User: The target is the lipocalin/cytosolic fatty-acid binding domain-containing protein from Oryctolagus cuniculus.

Target sequence: MVMKMTVTKALLLALTVGVACADVDPAQLSGPWRTSAMASDNLEMILKDGPFQMLFREMECNEECNALNVFFYVKKNKVCTPHRVVAQKNADGIYTTDFEGQTSFQFHEVDPVRQIIFINNMGSKGKTSRLSFFVVKLRIVNDDPPEDYARLTEQNGIPRKYIRRVADTDTCPP

Starting binder: MSEKEKLEKKLKRLEKKMKRMIKRLKRANEYYKKNPKLFTEESRKIYYSMFKEDFKSVLKEYKEVKKKLKQ

Co-folded model of the target and the binder:
Amino acid sequence: MVMKMTVTKALLLALTVGVACADVDPAQLSGPWRTSAMASDNLEMILKDGPFQMLFREMECNEECNALNVFFYVKKNKVCTPHRVVAQKNADGIYTTDFEGQTSFQFHEVDPVRQIIFINNMGSKGKTSRLSFFVVKLRIVNDDPPEDYARLTEQNGIPRKYIRRVADTDTCPP
Amino acid sequence: MSEKEKLEKKLKRLEKKMKRMIKRLKRANEYYKKNPKLFTEESRKIYYSMFKEDFKSVLKEYKEVKKKLKQ
């Protein structure tokens, strides 16, 4: 217990500008969300058949918003596979869940309908990966991700050249 | 806000959530019929399994709130 909390906290603190990113109003997270762009320092996670090639559909807080339900698709061999994970929010505003190993994430609000999600994953064999997602609420928009997304992605150790746009390739159910 | 008003607002929220869940299930079934290579029978079965569990949970909460409003 203590060791898992320590590792998760250390990974997030060491990897992110992210303590300030915990200022997002959790009640604004509930609702429909769509992936616009994604990036990872481990490209296989988000390339074809990657386990983190996530196409978001909906997030929902419980009443206190200390737990978050996240519904998304991952495509494997062009087939949409639905997933639902539940993440618990800690005192630092960091969400944790068991998905493809130990996964933690936090939000950076650009505005009420645009969020950046920073994810850290430690796989079952101890390999770590950093990811970022640019997500939009309620609409399919082919706008480029804002420069803030690219800048913050780089600050979190992910080269901006690894950013992939996905809005035109989201072929999963609405 | 009174306790009754809080419960009435929660009941309406749960009703809206159940309606959204049913609408999404119908859309997923329509998608399966039109796109069975992209959203397969296996995908649909996984979706439905998740839907049943989530809907049962929401319905239980709805019944609990409705019972409190009768008190």

Reply: All structures and binding effects here are computed predictions, not laboratory measurements.

User: The first candidate swaps methionine 50 to isoleucine and aspartate 54 to alanine in the binder's second helix. Met50 rests against target Phe71, Pro82, His83 and Arg84, and Asp54 forms a salt bridge with that arginine. Would this help or hurt the interaction?

Reply: Help, by prediction, so this becomes the working design. Ile50 keeps the same partners, while Ala54 only grazes target Arg84. The stiffer isoleucine may suit this patch, but neither swap is tested alone.

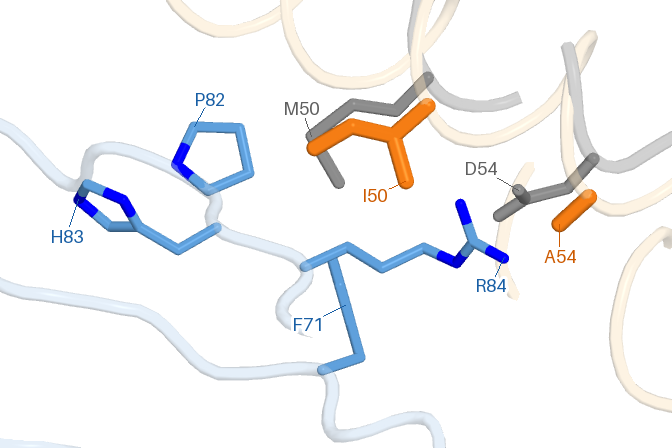
Methionine 50 to isoleucine and aspartate 54 to alanine, with old side chains gray, new ones orange, and target Phe71, Pro82, His83 and Arg84 blue. Each close-up shows one of several predicted models, with close polar atoms joined by dashes; the text follows the consensus of the predictions, so the two can differ.

User: Binder loop residue Leu38 makes a backbone hydrogen bond with target Cys80, and second-helix Tyr47 touches target Phe71 and Pro82. Quick check on leucine 38 to alanine with tyrosine 47 to phenylalanine: gain, loss, or wash?

Reply: A predicted loss. Ala38 drops the backbone bond, and Phe47 keeps target Pro82 but leaves Phe71. Either missing contact could be responsible.

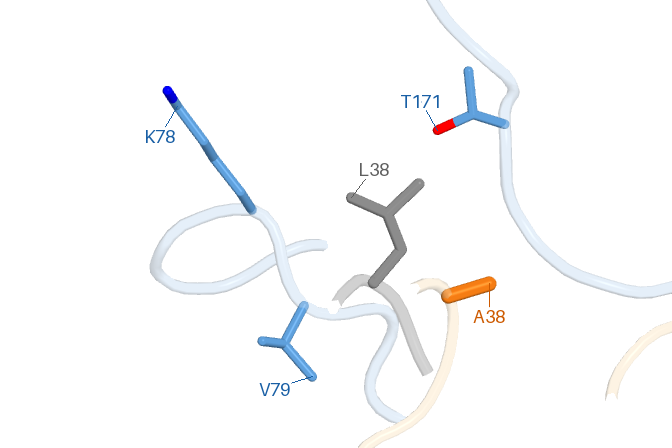
Leucine 38 to alanine, near target Lys78, Val79 and Thr171.

User: In the binder, first-helix Lys17 touches target Glu60, and second-helix Ser43 hydrogen-bonds to target Cys80's backbone. Does lysine 17 to asparagine with serine 43 to glutamate hurt binding?

Reply: Yes, predicted binding falls sharply, and no reliable pose emerges. Glutamate may be too large for serine's place against the target backbone, but that is conjecture.

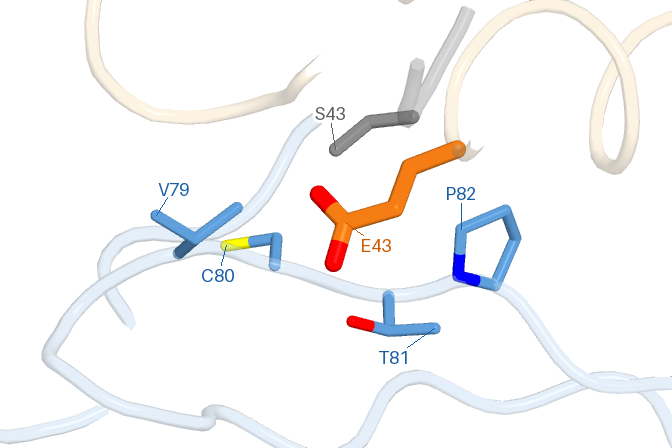
Serine 43 to glutamate, overlaid on the earlier pose beside target Val79 through Pro82.

User: On the binder's first helix, Tyr31 hydrogen-bonds to target Thr171's backbone and lies against Cys172 and Pro173 in the target's tail. Lys34 has no stable partner, and Tyr47 meets target Phe71 and Pro82. Would tyrosine 31 to histidine, lysine 34 to isoleucine and tyrosine 47 to phenylalanine help or hurt?

Reply: Hurt, as modelled. His31 preserves the tail contacts and Ile34 stays free, but Phe47 again loses target Phe71, making it the likeliest cause.

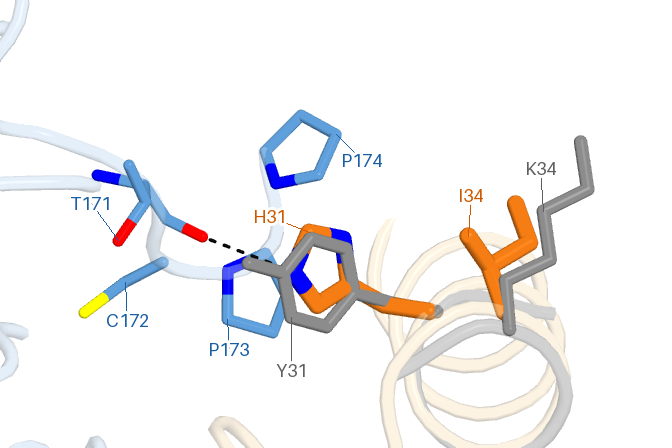
Tyrosine 31 to histidine and lysine 34 to isoleucine, with target Thr171 through Pro174.

User: Binder Tyr31 holds that tail, while second-helix Glu53 only brushes target Arg84. Tyrosine 31 to phenylalanine with glutamate 53 to aspartate: gain, loss, or wash?

Reply: A computed wash, so the working design stands. Phe31 still touches target Cys172 and Pro173 without the hydrogen bond, and Asp53 has no lasting contact. The ring seems to matter more than its hydroxyl.

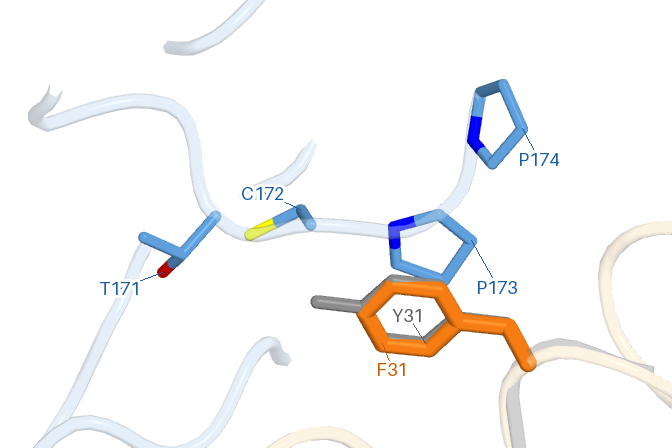
Tyrosine 31 to phenylalanine, beside target Thr171 through Pro174.

User: Binder Lys17 leans on target Glu60, and Ala54 hardly reaches target Arg84. Does lysine 17 to arginine with alanine 54 to aspartate hurt binding?

Reply: No, it is predicted to help, and both swaps join the working design. Arg17 stays against target Glu60. The restored Asp54 pairs with target Arg84 and hydrogen-bonds to target Asn69. Those polar contacts may explain the gain, suggesting that the first candidate improves despite losing aspartate.

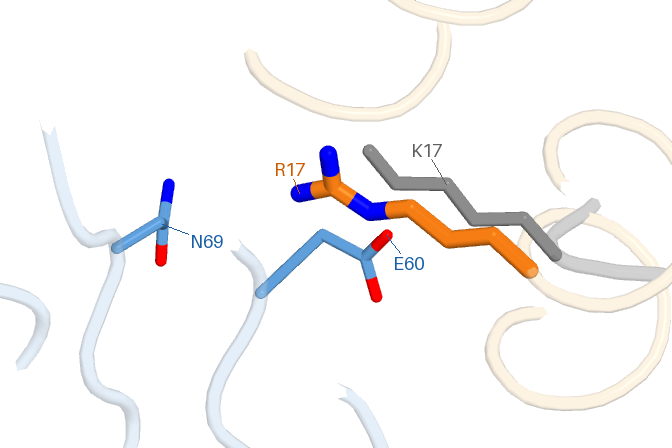
Lysine 17 to arginine, with target Glu60 and Asn69.

User: Arg20, on the binder's first helix, forms salt bridges with target Glu58 and Glu60. Tyr31 holds the tail, and Ser43 bonds to target Cys80. Would arginine 20 to tyrosine, tyrosine 31 to valine and serine 43 to asparagine help or hurt?

Reply: Hurt, the prediction says. Asn43 keeps its bond, but Tyr20 forfeits the salt bridges and Val31 reaches only target Pro173. Lost charge pairing and thinner tail coverage are plausible causes.

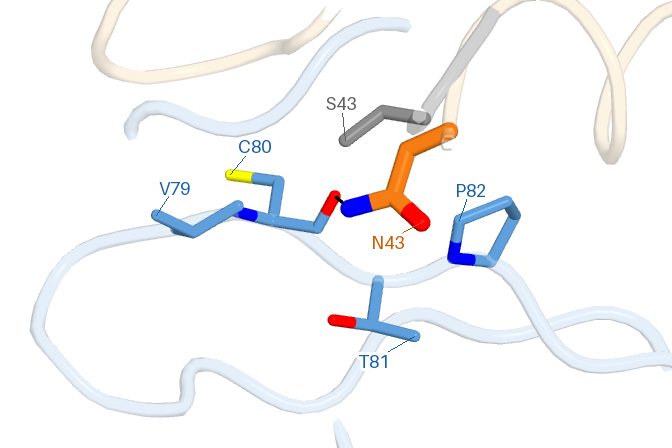
Serine 43 to asparagine, beside target Val79 through Pro82.

User: The binder's first-helix Tyr32 has no stable partner. In its loop, Leu38 bonds to target Cys80 and Phe39 touches target Tyr73 and Pro173. Tyrosine 32 to leucine, leucine 38 to serine and phenylalanine 39 to methionine: gain, loss, or wash?

Reply: A predicted wash, so none is kept. Leu32 reaches target Pro173, Ser38 retains the backbone bond, and Met39 adds target Pro82. Contacts lost with target Arg57 and Asn69 may offset these additions.

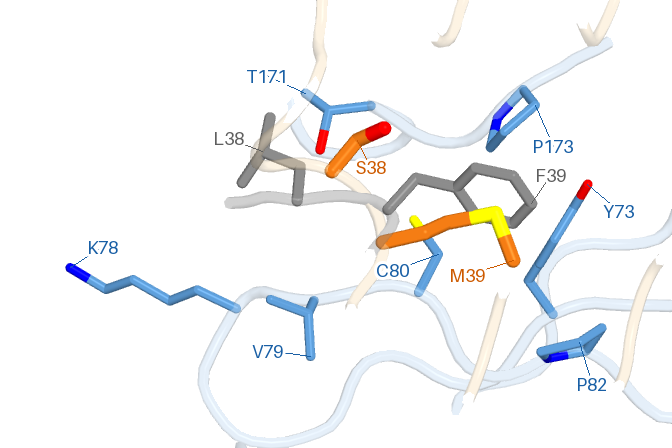
Phenylalanine 39 to methionine and leucine 38 to serine, among target Tyr73, Cys80, Pro82 and Pro173.

User: Along the binder's first helix, Arg13 pairs with target Glu63 and Arg27 touches target Pro174. Arg24 pairs with target Glu58 and contacts the target's Arg57, Phe71 and Pro174. Does combining arginine 13 to lysine, arginine 24 to isoleucine and arginine 27 to isoleucine hurt binding?

Reply: Yes, modelled binding weakens. Ile27 keeps its contact, but Lys13 and Ile24 scarcely reach the target. Giving up both salt bridges to this acidic stretch probably contributes.

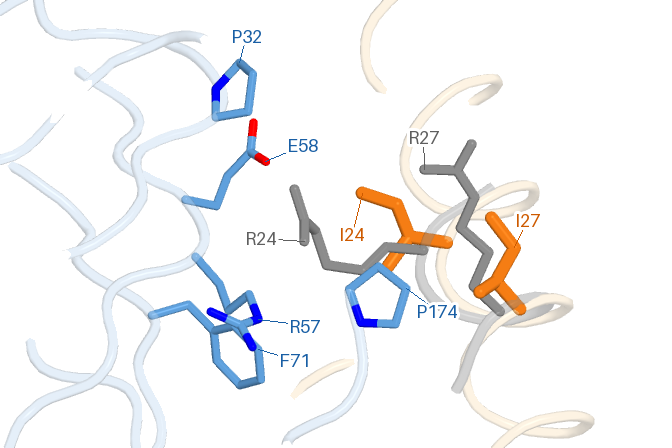
Arginine 24 to isoleucine and arginine 27 to isoleucine, near target Arg57, Glu58, Phe71 and Pro174.

User: Binder Arg24 pairs with target Glu58, Tyr31 holds the tail, and Tyr47 meets target Phe71 and Pro82. Would arginine 24 to glutamine, tyrosine 31 to lysine and tyrosine 47 to phenylalanine help or hurt?

Reply: Hurt badly, by prediction. The pose is too uncertain to read contacts from, though disturbing several anchoring points together could explain the drop.

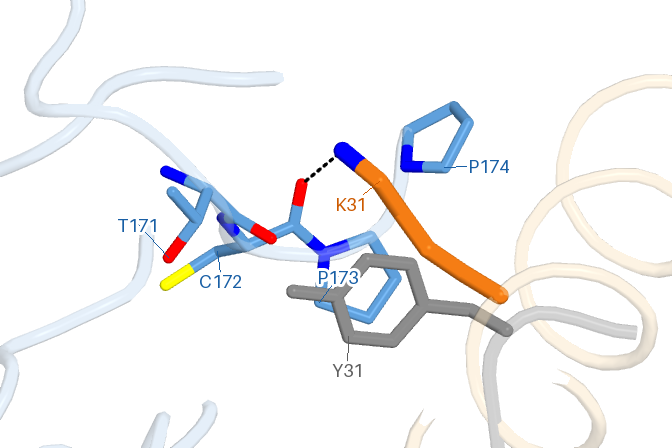
Tyrosine 31 to lysine, with target Thr171 through Pro174.

User: Binder Arg27 rests on target Pro174, and Tyr31 covers target Thr171 through Pro173. Arginine 27 to lysine with tyrosine 31 to arginine: gain, loss, or wash?

Reply: A large predicted loss. Lys27 keeps its contact, while Arg31 hydrogen-bonds to the tail's backbone and touches target Pro173 but no longer packs against Cys172. A flexible, charged chain may replace a ring poorly, although the contacts hardly explain so large a drop.

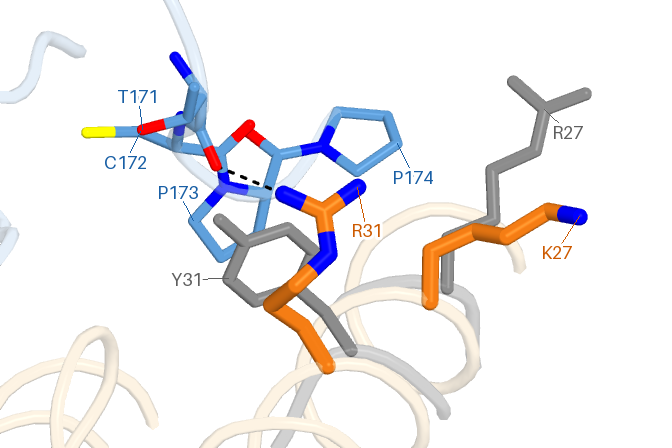
Tyrosine 31 to arginine and arginine 27 to lysine, along target Thr171 through Pro174.

User: Back in the binder loop, Leu38 bonds to target Cys80 and Phe39 meets target Tyr73 and Pro173. Does leucine 38 to serine with phenylalanine 39 to methionine hurt when Tyr32 stays?

Reply: No, computed binding is essentially unchanged, as is the working design. Met39 again adds target Pro82, while binder Arg24 loses contacts. Ser38 may be tolerated because it preserves the backbone bond, which alanine does not.

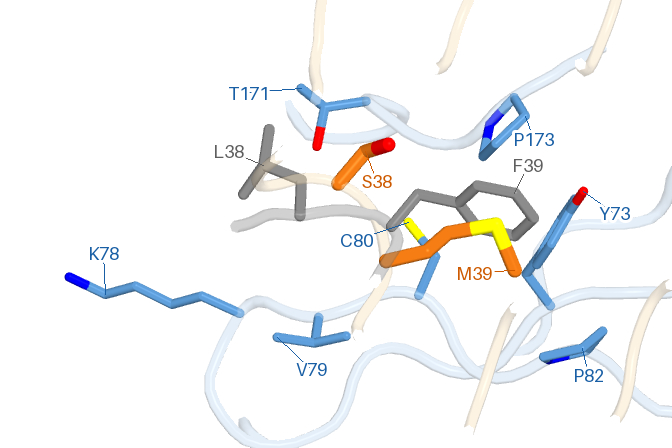
Leucine 38 to serine and phenylalanine 39 to methionine, near target Tyr73, Cys80, Pro82 and Pro173.

User: Binder Arg17 touches target Glu60, Arg24 pairs with target Glu58, and second-helix Ile46 sits on target Pro82. Would arginine 17 to isoleucine, arginine 24 to glutamate and isoleucine 46 to asparagine help or hurt?

Reply: Hurt severely, as modelled, with no dependable pose. The binder likely suffers from presenting an acid to the target's glutamates, and perhaps from putting a polar group against the proline.

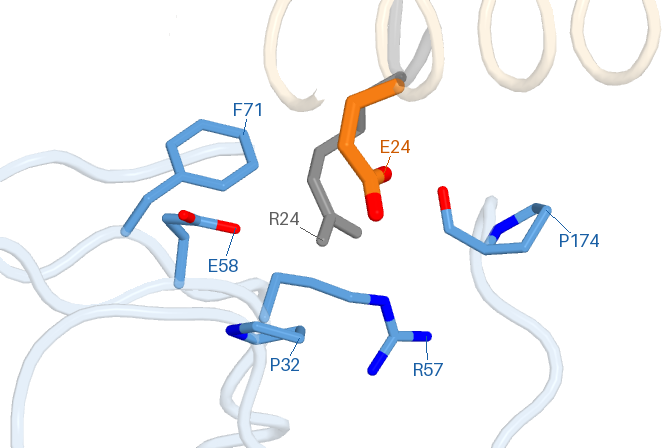
Arginine 24 to glutamate, overlaid on the earlier pose near target Arg57, Glu58, Phe71 and Pro174.

User: Binder Leu38 bonds to target Cys80, Tyr47 meets target Phe71 and Pro82, and Glu53 now pairs with target Arg84. Leucine 38 to isoleucine, tyrosine 47 to isoleucine and glutamate 53 to phenylalanine: gain, loss, or wash?

Reply: A wash is expected, and nothing carries forward. Ile38 keeps the backbone bond, and Ile47 keeps both partners, suggesting that reaching target Phe71 matters more than being aromatic. Phe53 gives up a salt bridge that appears dispensable.

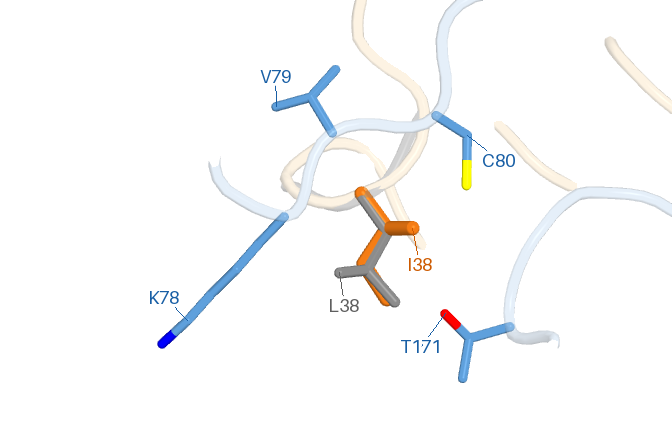
Leucine 38 to isoleucine, beside target Lys78, Val79, Cys80 and Thr171.

User: Binder Arg20 pairs with target Glu58 and Glu60, and Arg24 shares that Glu58. Does arginine 20 to isoleucine with arginine 24 to glutamate hurt binding?

Reply: Yes, predicted binding is far weaker. Ile20 finds no stable partner, and Glu24 sits close to target Glu58, probably replacing attraction with repulsion.

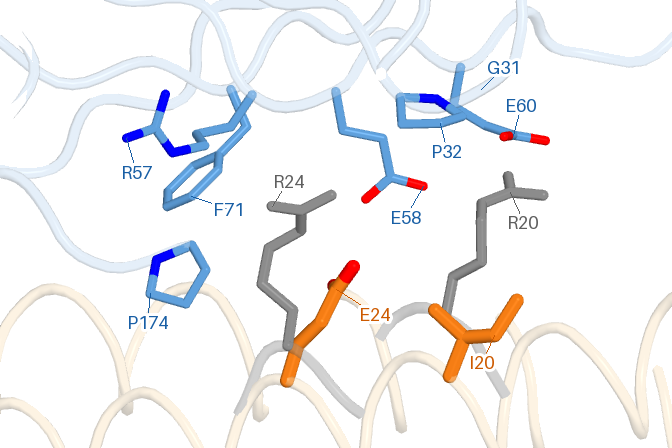
Arginine 24 to glutamate and arginine 20 to isoleucine, near target Arg57, Glu58, Glu60 and Phe71.

User: Besides pairing with target Glu58, binder Arg24 lies near the target's like-charged Arg34 and Arg57. Ile46 touches target Pro82. Would arginine 24 to leucine with isoleucine 46 to leucine help or hurt?

Reply: Neither, really, in the prediction, so the working design stays. Leu24 rests against target Glu58, and Leu46 keeps target Pro82. New packing and relief from nearby positive charges may compensate for the lost salt bridge.

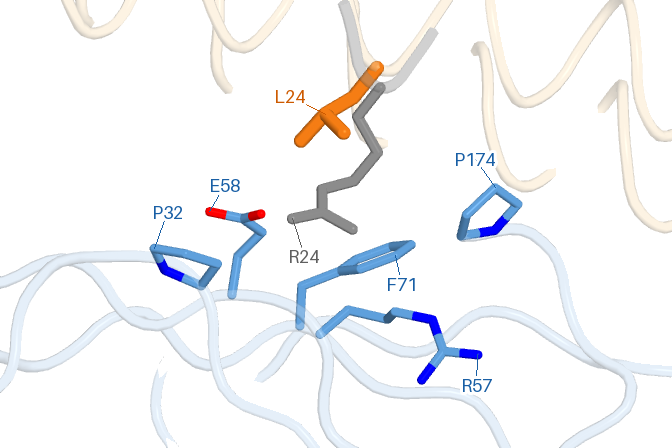
Arginine 24 to leucine, near target Arg57, Glu58, Phe71 and Pro174.

User: Met21 and Tyr32, on the binder's first helix, lack stable target contacts, while Phe39 meets target Tyr73 and Pro173. Methionine 21 to leucine, tyrosine 32 to leucine and phenylalanine 39 to methionine: gain, loss, or wash?

Reply: A predicted gain, and all three enter the working design. Leu32 reaches target Pro173 and Met39 adds target Pro82, although binder Ser43 loses its hydrogen bond. Leu21 stays off the interface. Since Leu32 and Met39 are neutral alongside Ser38, the difference may lie in keeping Leu38 or in Leu21 settling the binder's fold. The contacts don't say which.

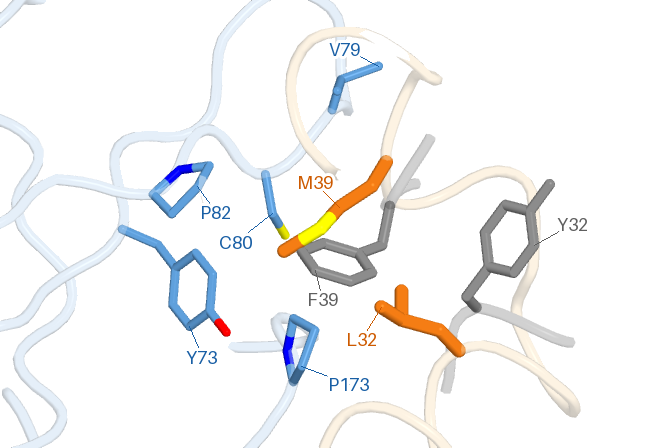
Phenylalanine 39 to methionine and tyrosine 32 to leucine, near target Tyr73, Pro82 and Pro173.

User: Which design is best overall?

Reply: This working design, whose predicted binding is far better than the starting binder's, with a confidently modelled interface. It carries Arg17, Leu21, Leu32, Met39 and Ile50, with the original Asp54 restored.

Final binder: MSEKEKLEKKLKRLEKRMKRLIKRLKRANEYLKKNPKLMTEESRKIYYSIFKEDFKSVLKEYKEVKKKLKQ

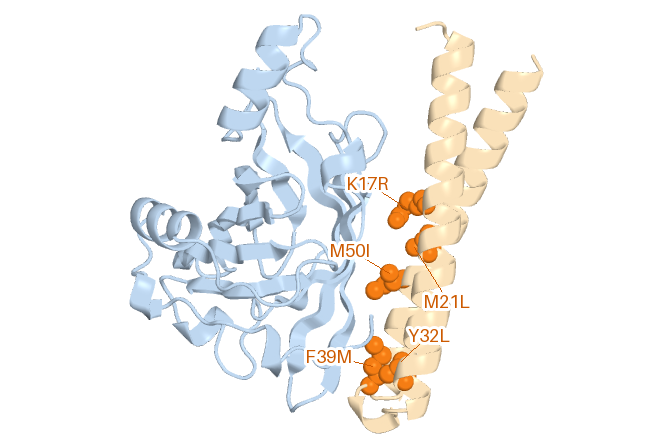
The whole final complex, with the target pale blue, the binder pale orange, and side chains that differ from the start as orange spheres.

User: What does this target want from a binder?

Reply: The predictions favor a positive face on the first helix, with arginines at binder positions 13, 17, 20 and 24 facing target Glu58, Glu60 and Glu63, though leucine is tolerated at 24. Against the target's tail, they favor a ring at binder position 31, either tyrosine or phenylalanine.

In the binder loop, position 38 should keep its backbone bond to target Cys80, as leucine, isoleucine and serine do, and a hydrophobic residue at 39 should meet target Tyr73 and Pro173. On the second helix, positions 46, 47 and 50 should offer largely nonpolar side chains to the patch around target Phe71 and Pro82, with Asp54 pairing with target Arg84.

The predictions disfavor glutamate at binder position 24 or 43, losing Arg20, valine or a positive charge at 31, alanine at 38 and phenylalanine at 47. Each appears only alongside other swaps, so its individual cost remains an inference.